# Designing a minibinder against GTP cyclohydrolase I

A tyrosine on one of the target's helices stands out at this site, with side chains from two binder helices gathered around it. The target is GTP cyclohydrolase I from Lactobacillaceae, possibly just one domain of it, and the binder has 76 residues.

Target sequence: MFQAGYGRYATYGVIAVLPGEIIDSIWHIIDRNLQGVVPLQNMLNFNLGEKEGKLTITFTEADNAAIKITFDLPYSWNEEFPKEVLAYDDGRSQTILLPSEAS

Starting binder: MSVYERFAAQIEKYPKVRHYAERARRLARNGDPPGLHELNHEVMAAAARHGLERKFAAIIKEMDRAYIKEMLRRLQ

Predicted starting complex, target first:
């Protein structure tokens, strides 16, 4: 799941609330830090938070509460950022979306 | 009118993106939600290039929701 080289998208709802560099950072986390380290399901969870005014992104896995990996990013925190985004791989395209878009 | 029909109709209104409309109708007829998802994002990018973001924002959101609902339904 989430092999690089497939079409990668963000929903309009995500683009409206996250800068492109942060969206790109999520893909870089998947490619460089998660791939080959943990088994990736077709739906991934990312929690966005703040540490000392800077963005953090925490990968979690719903079926394994022991998997929780936090990445410190150099971008300033913005209170309007969503607290969670999902990544979904349909086997053809990979899309970042909001939880509200999945319900 | 289905979201796919409204998507194709909105595309047809604007000459700069009108050439996508036939592909939208073909993908809808074929029942290809991943293909429609890809096209939705091509149209979003083209709308941005031509200053049409405001005209497409609502239908693009509807298309995103339609894709996600269908793909999650298929997981069950």
């Amino acid at each position: 799941m989430f092999q690089a080289g497939y079409g990668r998208y963000a929903t309009y709802g995500v683009i409206a609330v996250l800068p492109g560099e942060i969206i790109d950072s999520i893909w870089h986390i998947i490619d460089r830090n998660l791939q080959g380290v943990v088994p990736l399901q077709n739906m991934l969870n990312f929690n966005l938070g703040e540490k000392e005014g800077k963005l953090t992104i925490t990968f979690t896995e719903a079926d394994n509460a022991a998997i929780k990996i936090t990445f410190d990013l150099p971008y300033s925190w913005n209170e309007e950022f969503p607290k969670e985004v999902l990544a979904y791989d349909d086997g053809r395209s990979q899309t970042i979306l909001l939880p509200s878009e999945a319900s | 009118m289905s979201v796919y029909e409204r998507f194709a109709a909105q595309i047809e209104k604007y000459p700069k993106v009108r050439h996508y409309a036939e592909r939208a109708r073909r993908l809808a007829r074929n029942g290809d939600p991943p293909g429609l998802h890809e096209l939705n994002h091509e149209v979003m990018a083209a709308a941005a290039r031509h200053g049409l973001e405001r005209k497409f924002a609502a239908i693009i959101k509807e298309m995103d929701r339609a894709y996600i609902k269908e793909m999650l339904r298929r997981l069950q």

That tyrosine is target Y12. The binder's helices 3 and 4 also reach strands bearing Y88, T95 and L97, and a loop bearing D90 and R92. All structures and outcomes here come from computation, not measurement. Each design is compared with the reference, the best design so far.

## The target's R92 and the strands beside it

D32V sends predicted affinity sharply down. In the starting binder, loop residue D32 forms a salt bridge with target R92. Valine has no charge to offer the arginine, which may be why no reliable pose emerges.

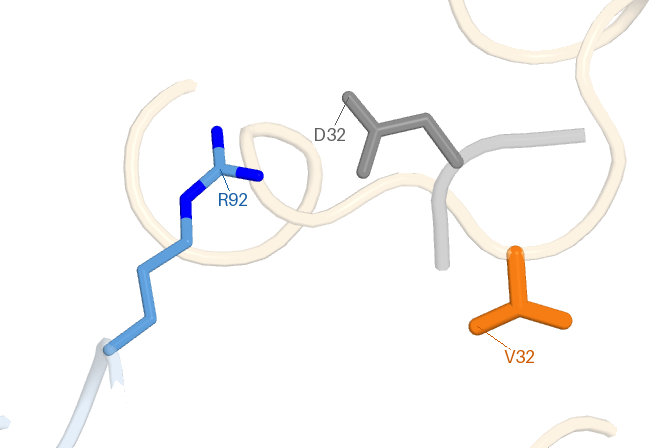
D32V laid onto the earlier pose near target R92, with the old side chain gray, the new one orange and target residues blue. Throughout, dashed lines are the polar contacts of just the one model drawn; the text follows the consensus of the predictions, so the two can differ.

In silico, the affinity of I68Y falls far below that of the reference. Binder I68, on helix 4, rests against target L97, E101 and A102. With tyrosine, the complex cannot be modelled confidently, so whether the ring or its hydroxyl is responsible is unclear from this design alone.

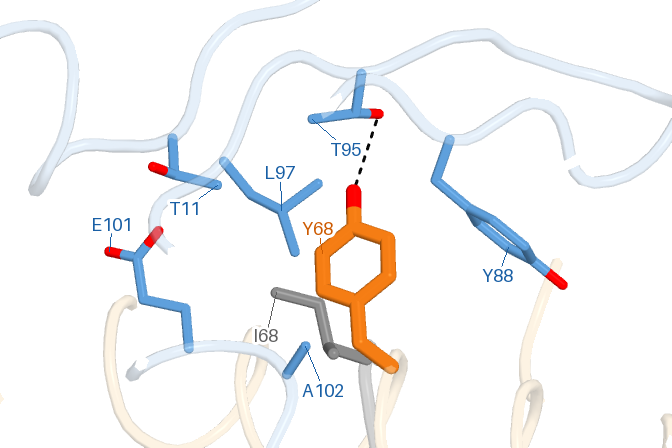
I68Y with target T11, Y88, T95, L97, E101 and A102.

## A binder loop away from the target

With P15E, the binder's predicted hold tightens, and this design becomes the reference. Neither residue at this loop position makes steady contact with the target, and binder E38 loses its hydrogen bond to target S93. The contacts do not explain the gain.

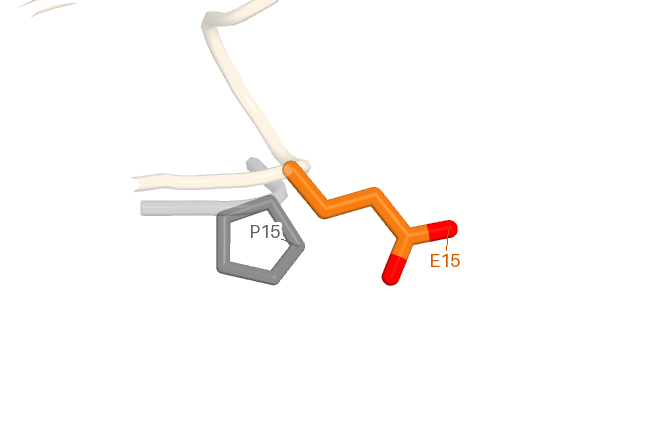
P15E, with no target residue near enough to draw.

## Helix 4 and the surface around target Y88

If I68F is applied, binding is predicted to go up, and the mutation joins P15E in the reference. Phenylalanine keeps the contact with target L97 and trades E101 and A102 for T11, Y88 and T95. The broader packing apparently outweighs the loss of binder D64's hydrogen bond to the target Y12 backbone. Since phenylalanine fits, tyrosine's difficulty here probably lies in its hydroxyl, which needs both room and a polar partner.

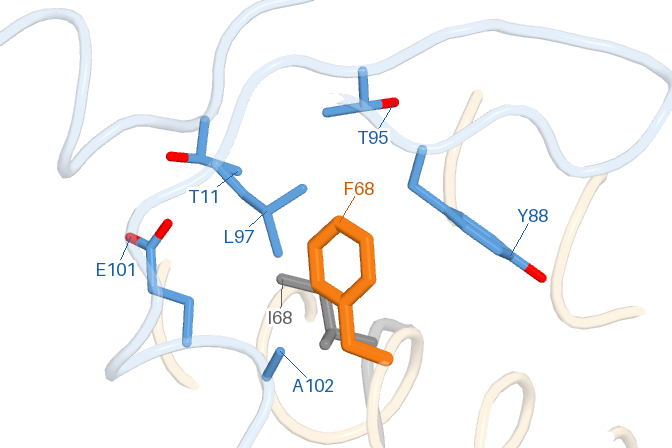
I68F with target T11, Y88, T95, L97, E101 and A102.

Y67K registers a large drop in predicted affinity. Binder Y67 lies against target Y88 and D90 and hydrogen bonds to D90. Lysine could in principle pair with that aspartate, yet it yields no dependable pose, suggesting that a flexible, charged chain cannot replace the ring.

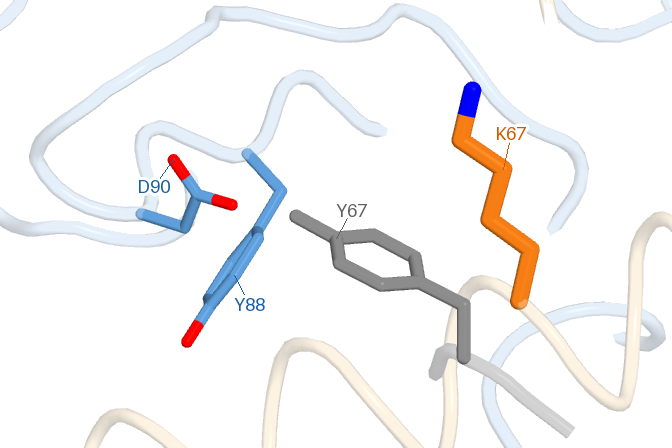
Y67K beside target Y88 and D90.

The computed affinity of Y67F declines relative to the reference. The ring still meets target Y88 and D90, but the hydrogen bond goes with the hydroxyl, and binder E53 loses its packing against target Y12. The milder loss compared with lysine suggests that both ring and hydroxyl contribute.

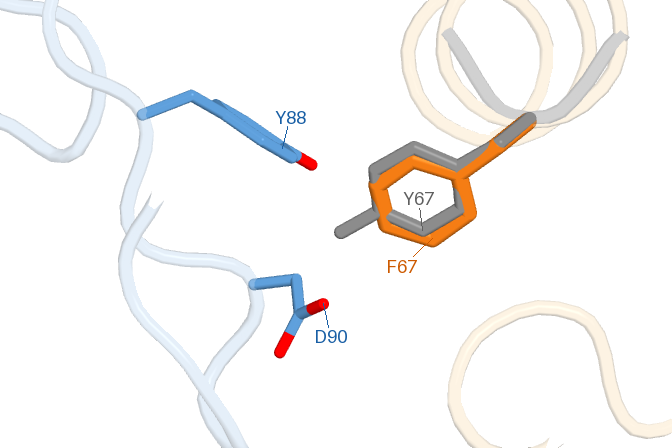
Y67F beside target Y88 and D90.

With L75D, the modelled grip strengthens, and the mutation is carried forward. Near the end of helix 4, leucine only grazes target Y88. Aspartate packs against it and hydrogen bonds to both Y88 and target N42, while binder L72 also gains contact with Y88. This edge seems to suit a short hydrogen-bond acceptor.

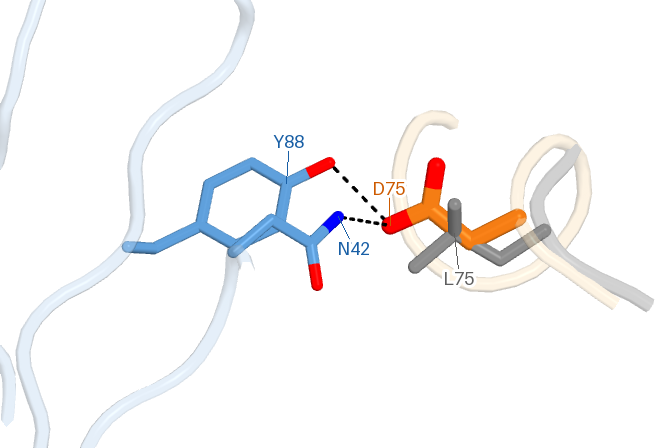
L75D with target N42 and Y88.

If M71F is introduced, binding is expected to fall steeply. Binder M71 touches target Y88, and phenylalanine adds D90. Elsewhere, binder E38 regains its bond to target S93 and binder D64 no longer sits close to the like charge of target E101, but binder P34 loses contact with D90. These changes do not readily explain the fall, though a rigid ring may fit less easily than flexible methionine.

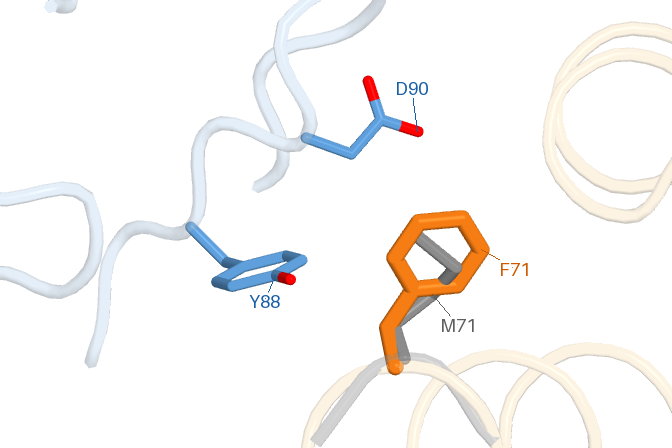
M71F with target Y88 and D90.

For F68V, the affinity prediction points down. Valine returns to the partners isoleucine had, target L97, E101 and A102, giving up T11, Y88 and T95. Binder D64 recovers its bond to the target Y12 backbone, but binder L72 loses Y88. A small branched side chain apparently cannot span the surface that phenylalanine covers.

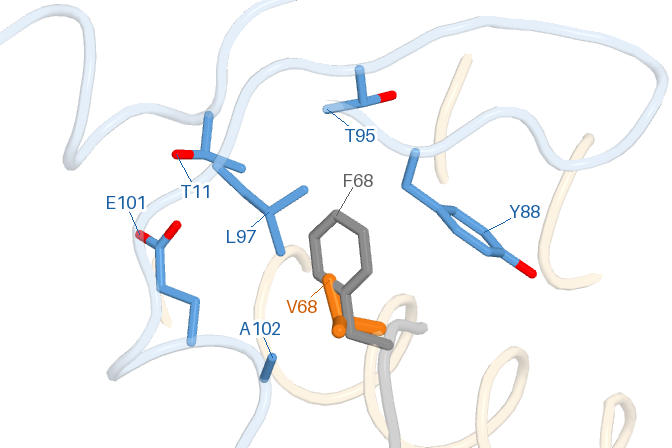
F68V with target T11, Y88, T95, L97, E101 and A102.

## Target Y12 and R92

In silico, I60L has much weaker affinity than the reference. Both isoleucine and leucine at this helix 4 position pack against target Y12, so the contacts leave the loss unexplained. The two differ in where they branch, which hints that exact shape matters.

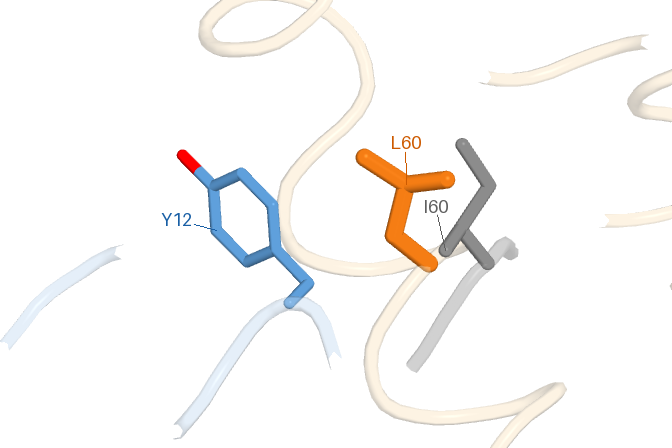
I60L against target Y12.

With D32Q, the predicted hold loosens greatly. Glutamine gives up the salt bridge to target R92 and finds no lasting partner. Binder P34 also loses its packing on target D90, and binder Y67 its packing on Y88 and D90. Both neutral replacements fare poorly, one hydrophobic and one polar, suggesting that the negative charge helps anchor this region.

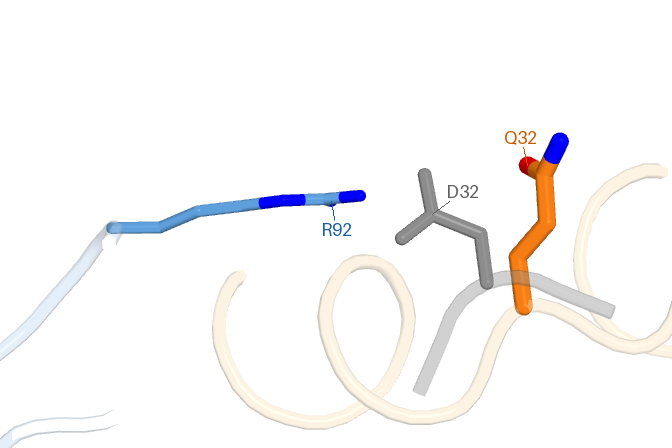
D32Q near target R92.

If M44R is made, predicted binding drops a long way. Methionine on helix 3 packs against target Y12, whereas arginine makes no stable contact and the binder adopts a different pose. A charge in place of this hydrophobic contact plausibly disturbs how the binder sits.

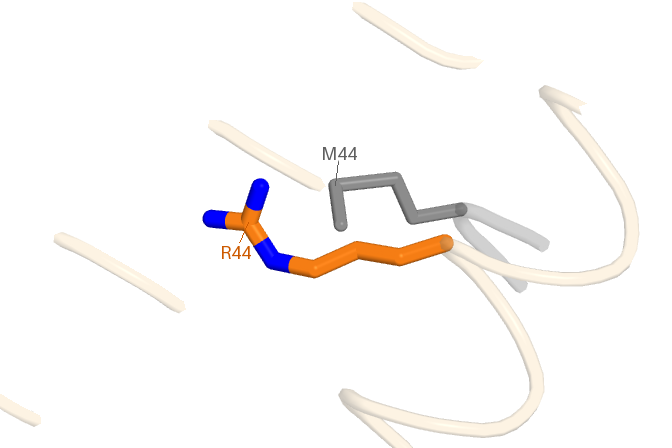
M44R with the old binder laid onto the new pose and no target residue near enough to draw.

## Helix 4 beside target T11 and E101

D64E shows a steep fall in computed affinity. Binder D64 touches target T11 and lies near the like charge of E101. Glutamate keeps both features and adds packing and a backbone hydrogen bond with target Y12, while binder H37 loses its packing on target T95. The longer chain may nudge the helices out of place; in any case, added contacts do not guarantee a better prediction.

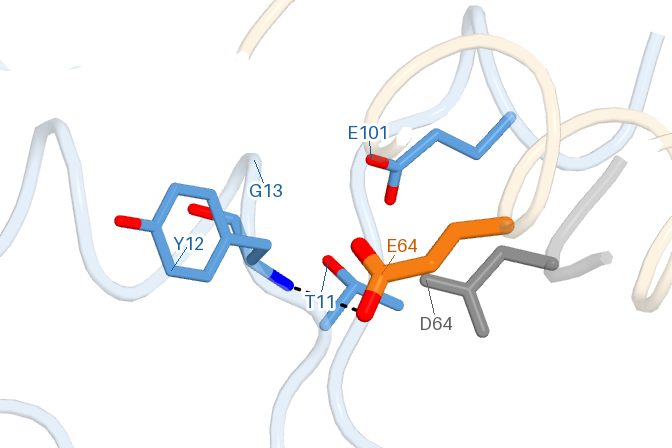
D64E with target T11, Y12, G13 and E101.

The modelled affinity of R65L is on par with the reference, which stays unchanged. Arginine's hydrogen bond to the backbone of target S100 gives way to leucine packing against E101. Either the exchange is even or neither contact contributes much.

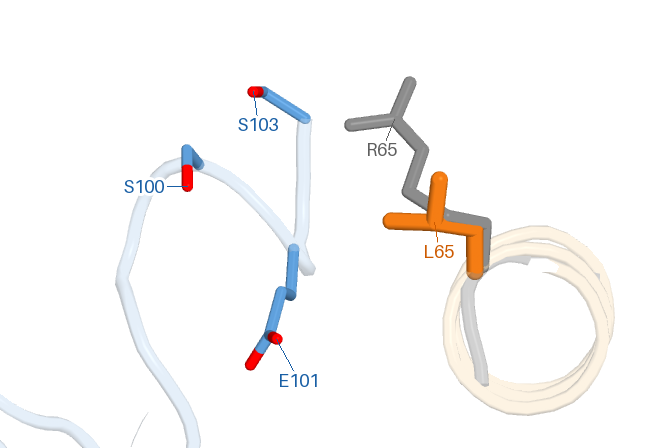
R65L with target S100, E101 and S103.

## Helix 2 and the surroundings of target Y12

With A28D, the predicted hold is essentially unchanged, and the mutation is not kept. Neither residue at this helix 2 position steadily touches the target, consistent with the new charge having little effect.

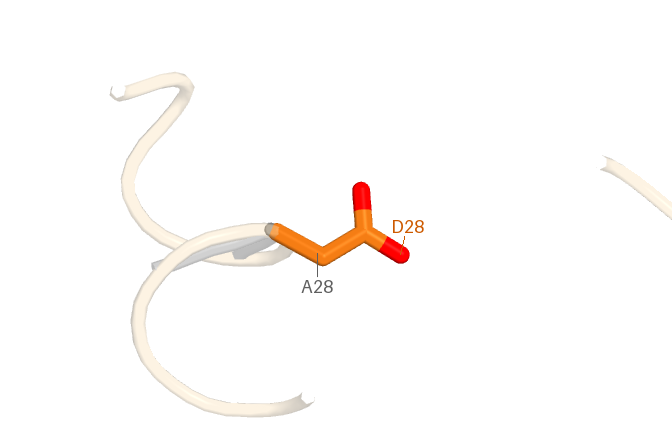
A28D, with no target residue near enough to draw.

If E53R is applied, binding is expected to stay about level, and the reference stands. Binder E53, on helix 4, packs against and hydrogen bonds to target Y12, while arginine only brushes it. Those contacts therefore seem dispensable.

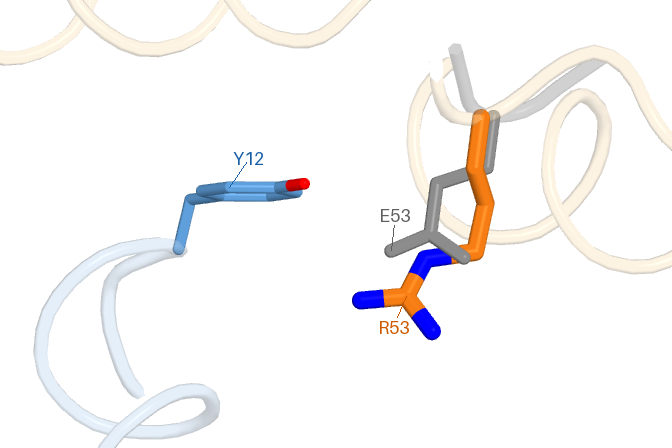
E53R near target Y12.

I60Y brings predicted affinity far down. Tyrosine still meets target Y12, as isoleucine does, but binder H37 loses its packing on target T95 and binder Y67 on target Y88. The larger ring may shift the binder. Together with I60L, this suggests a space closely matched to isoleucine.

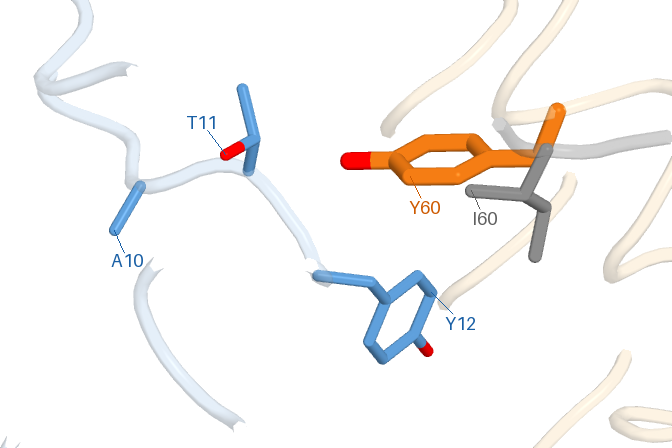
I60Y with target A10, T11 and Y12.

## What this target wants from a binder

The best design carries P15E, I68F and L75D. It is predicted to bind far better than the starting binder, with a confidently modelled interface.

Final binder: MSVYERFAAQIEKYEKVRHYAERARRLARNGDPPGLHELNHEVMAAAARHGLERKFAAIIKEMDRAYFKEMLRRDQ

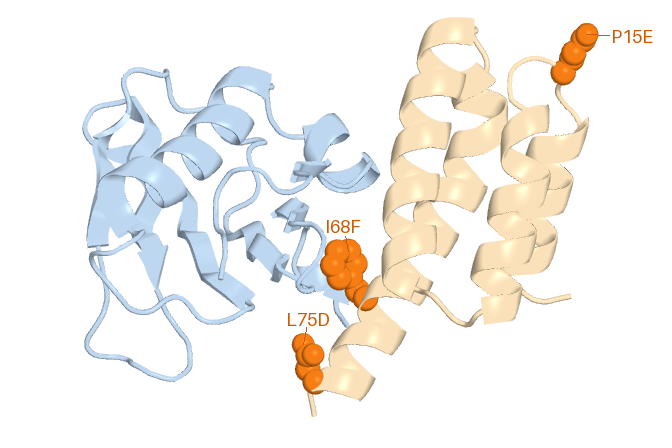
The final complex, with the target pale blue, the binder pale orange and side chains that differ from the start shown as orange spheres.

Around target Y12, the predictions favor closely fitted hydrophobic side chains, namely binder M44 and I60, with the short D64 beside target T11. Around target Y88, they favor phenylalanine at binder position 68, flexible methionine at 71 and a tyrosine at 67 whose hydroxyl reaches target D90. At the edges they favor two aspartates, binder D32 pairing with target R92 and binder D75 bonding to target N42 and Y88. Binder E15 is also favored, for reasons the contacts do not reveal, while positions 28, 53 and 65 tolerate the substitutions tried.

The predictions argue against neutralizing binder position 32, placing arginine at 44, or removing the ring or hydroxyl at 67. They also disfavor tyrosine or a small side chain at 68, extra bulk at 60 or 71, and even the conservative swaps I60L and D64E.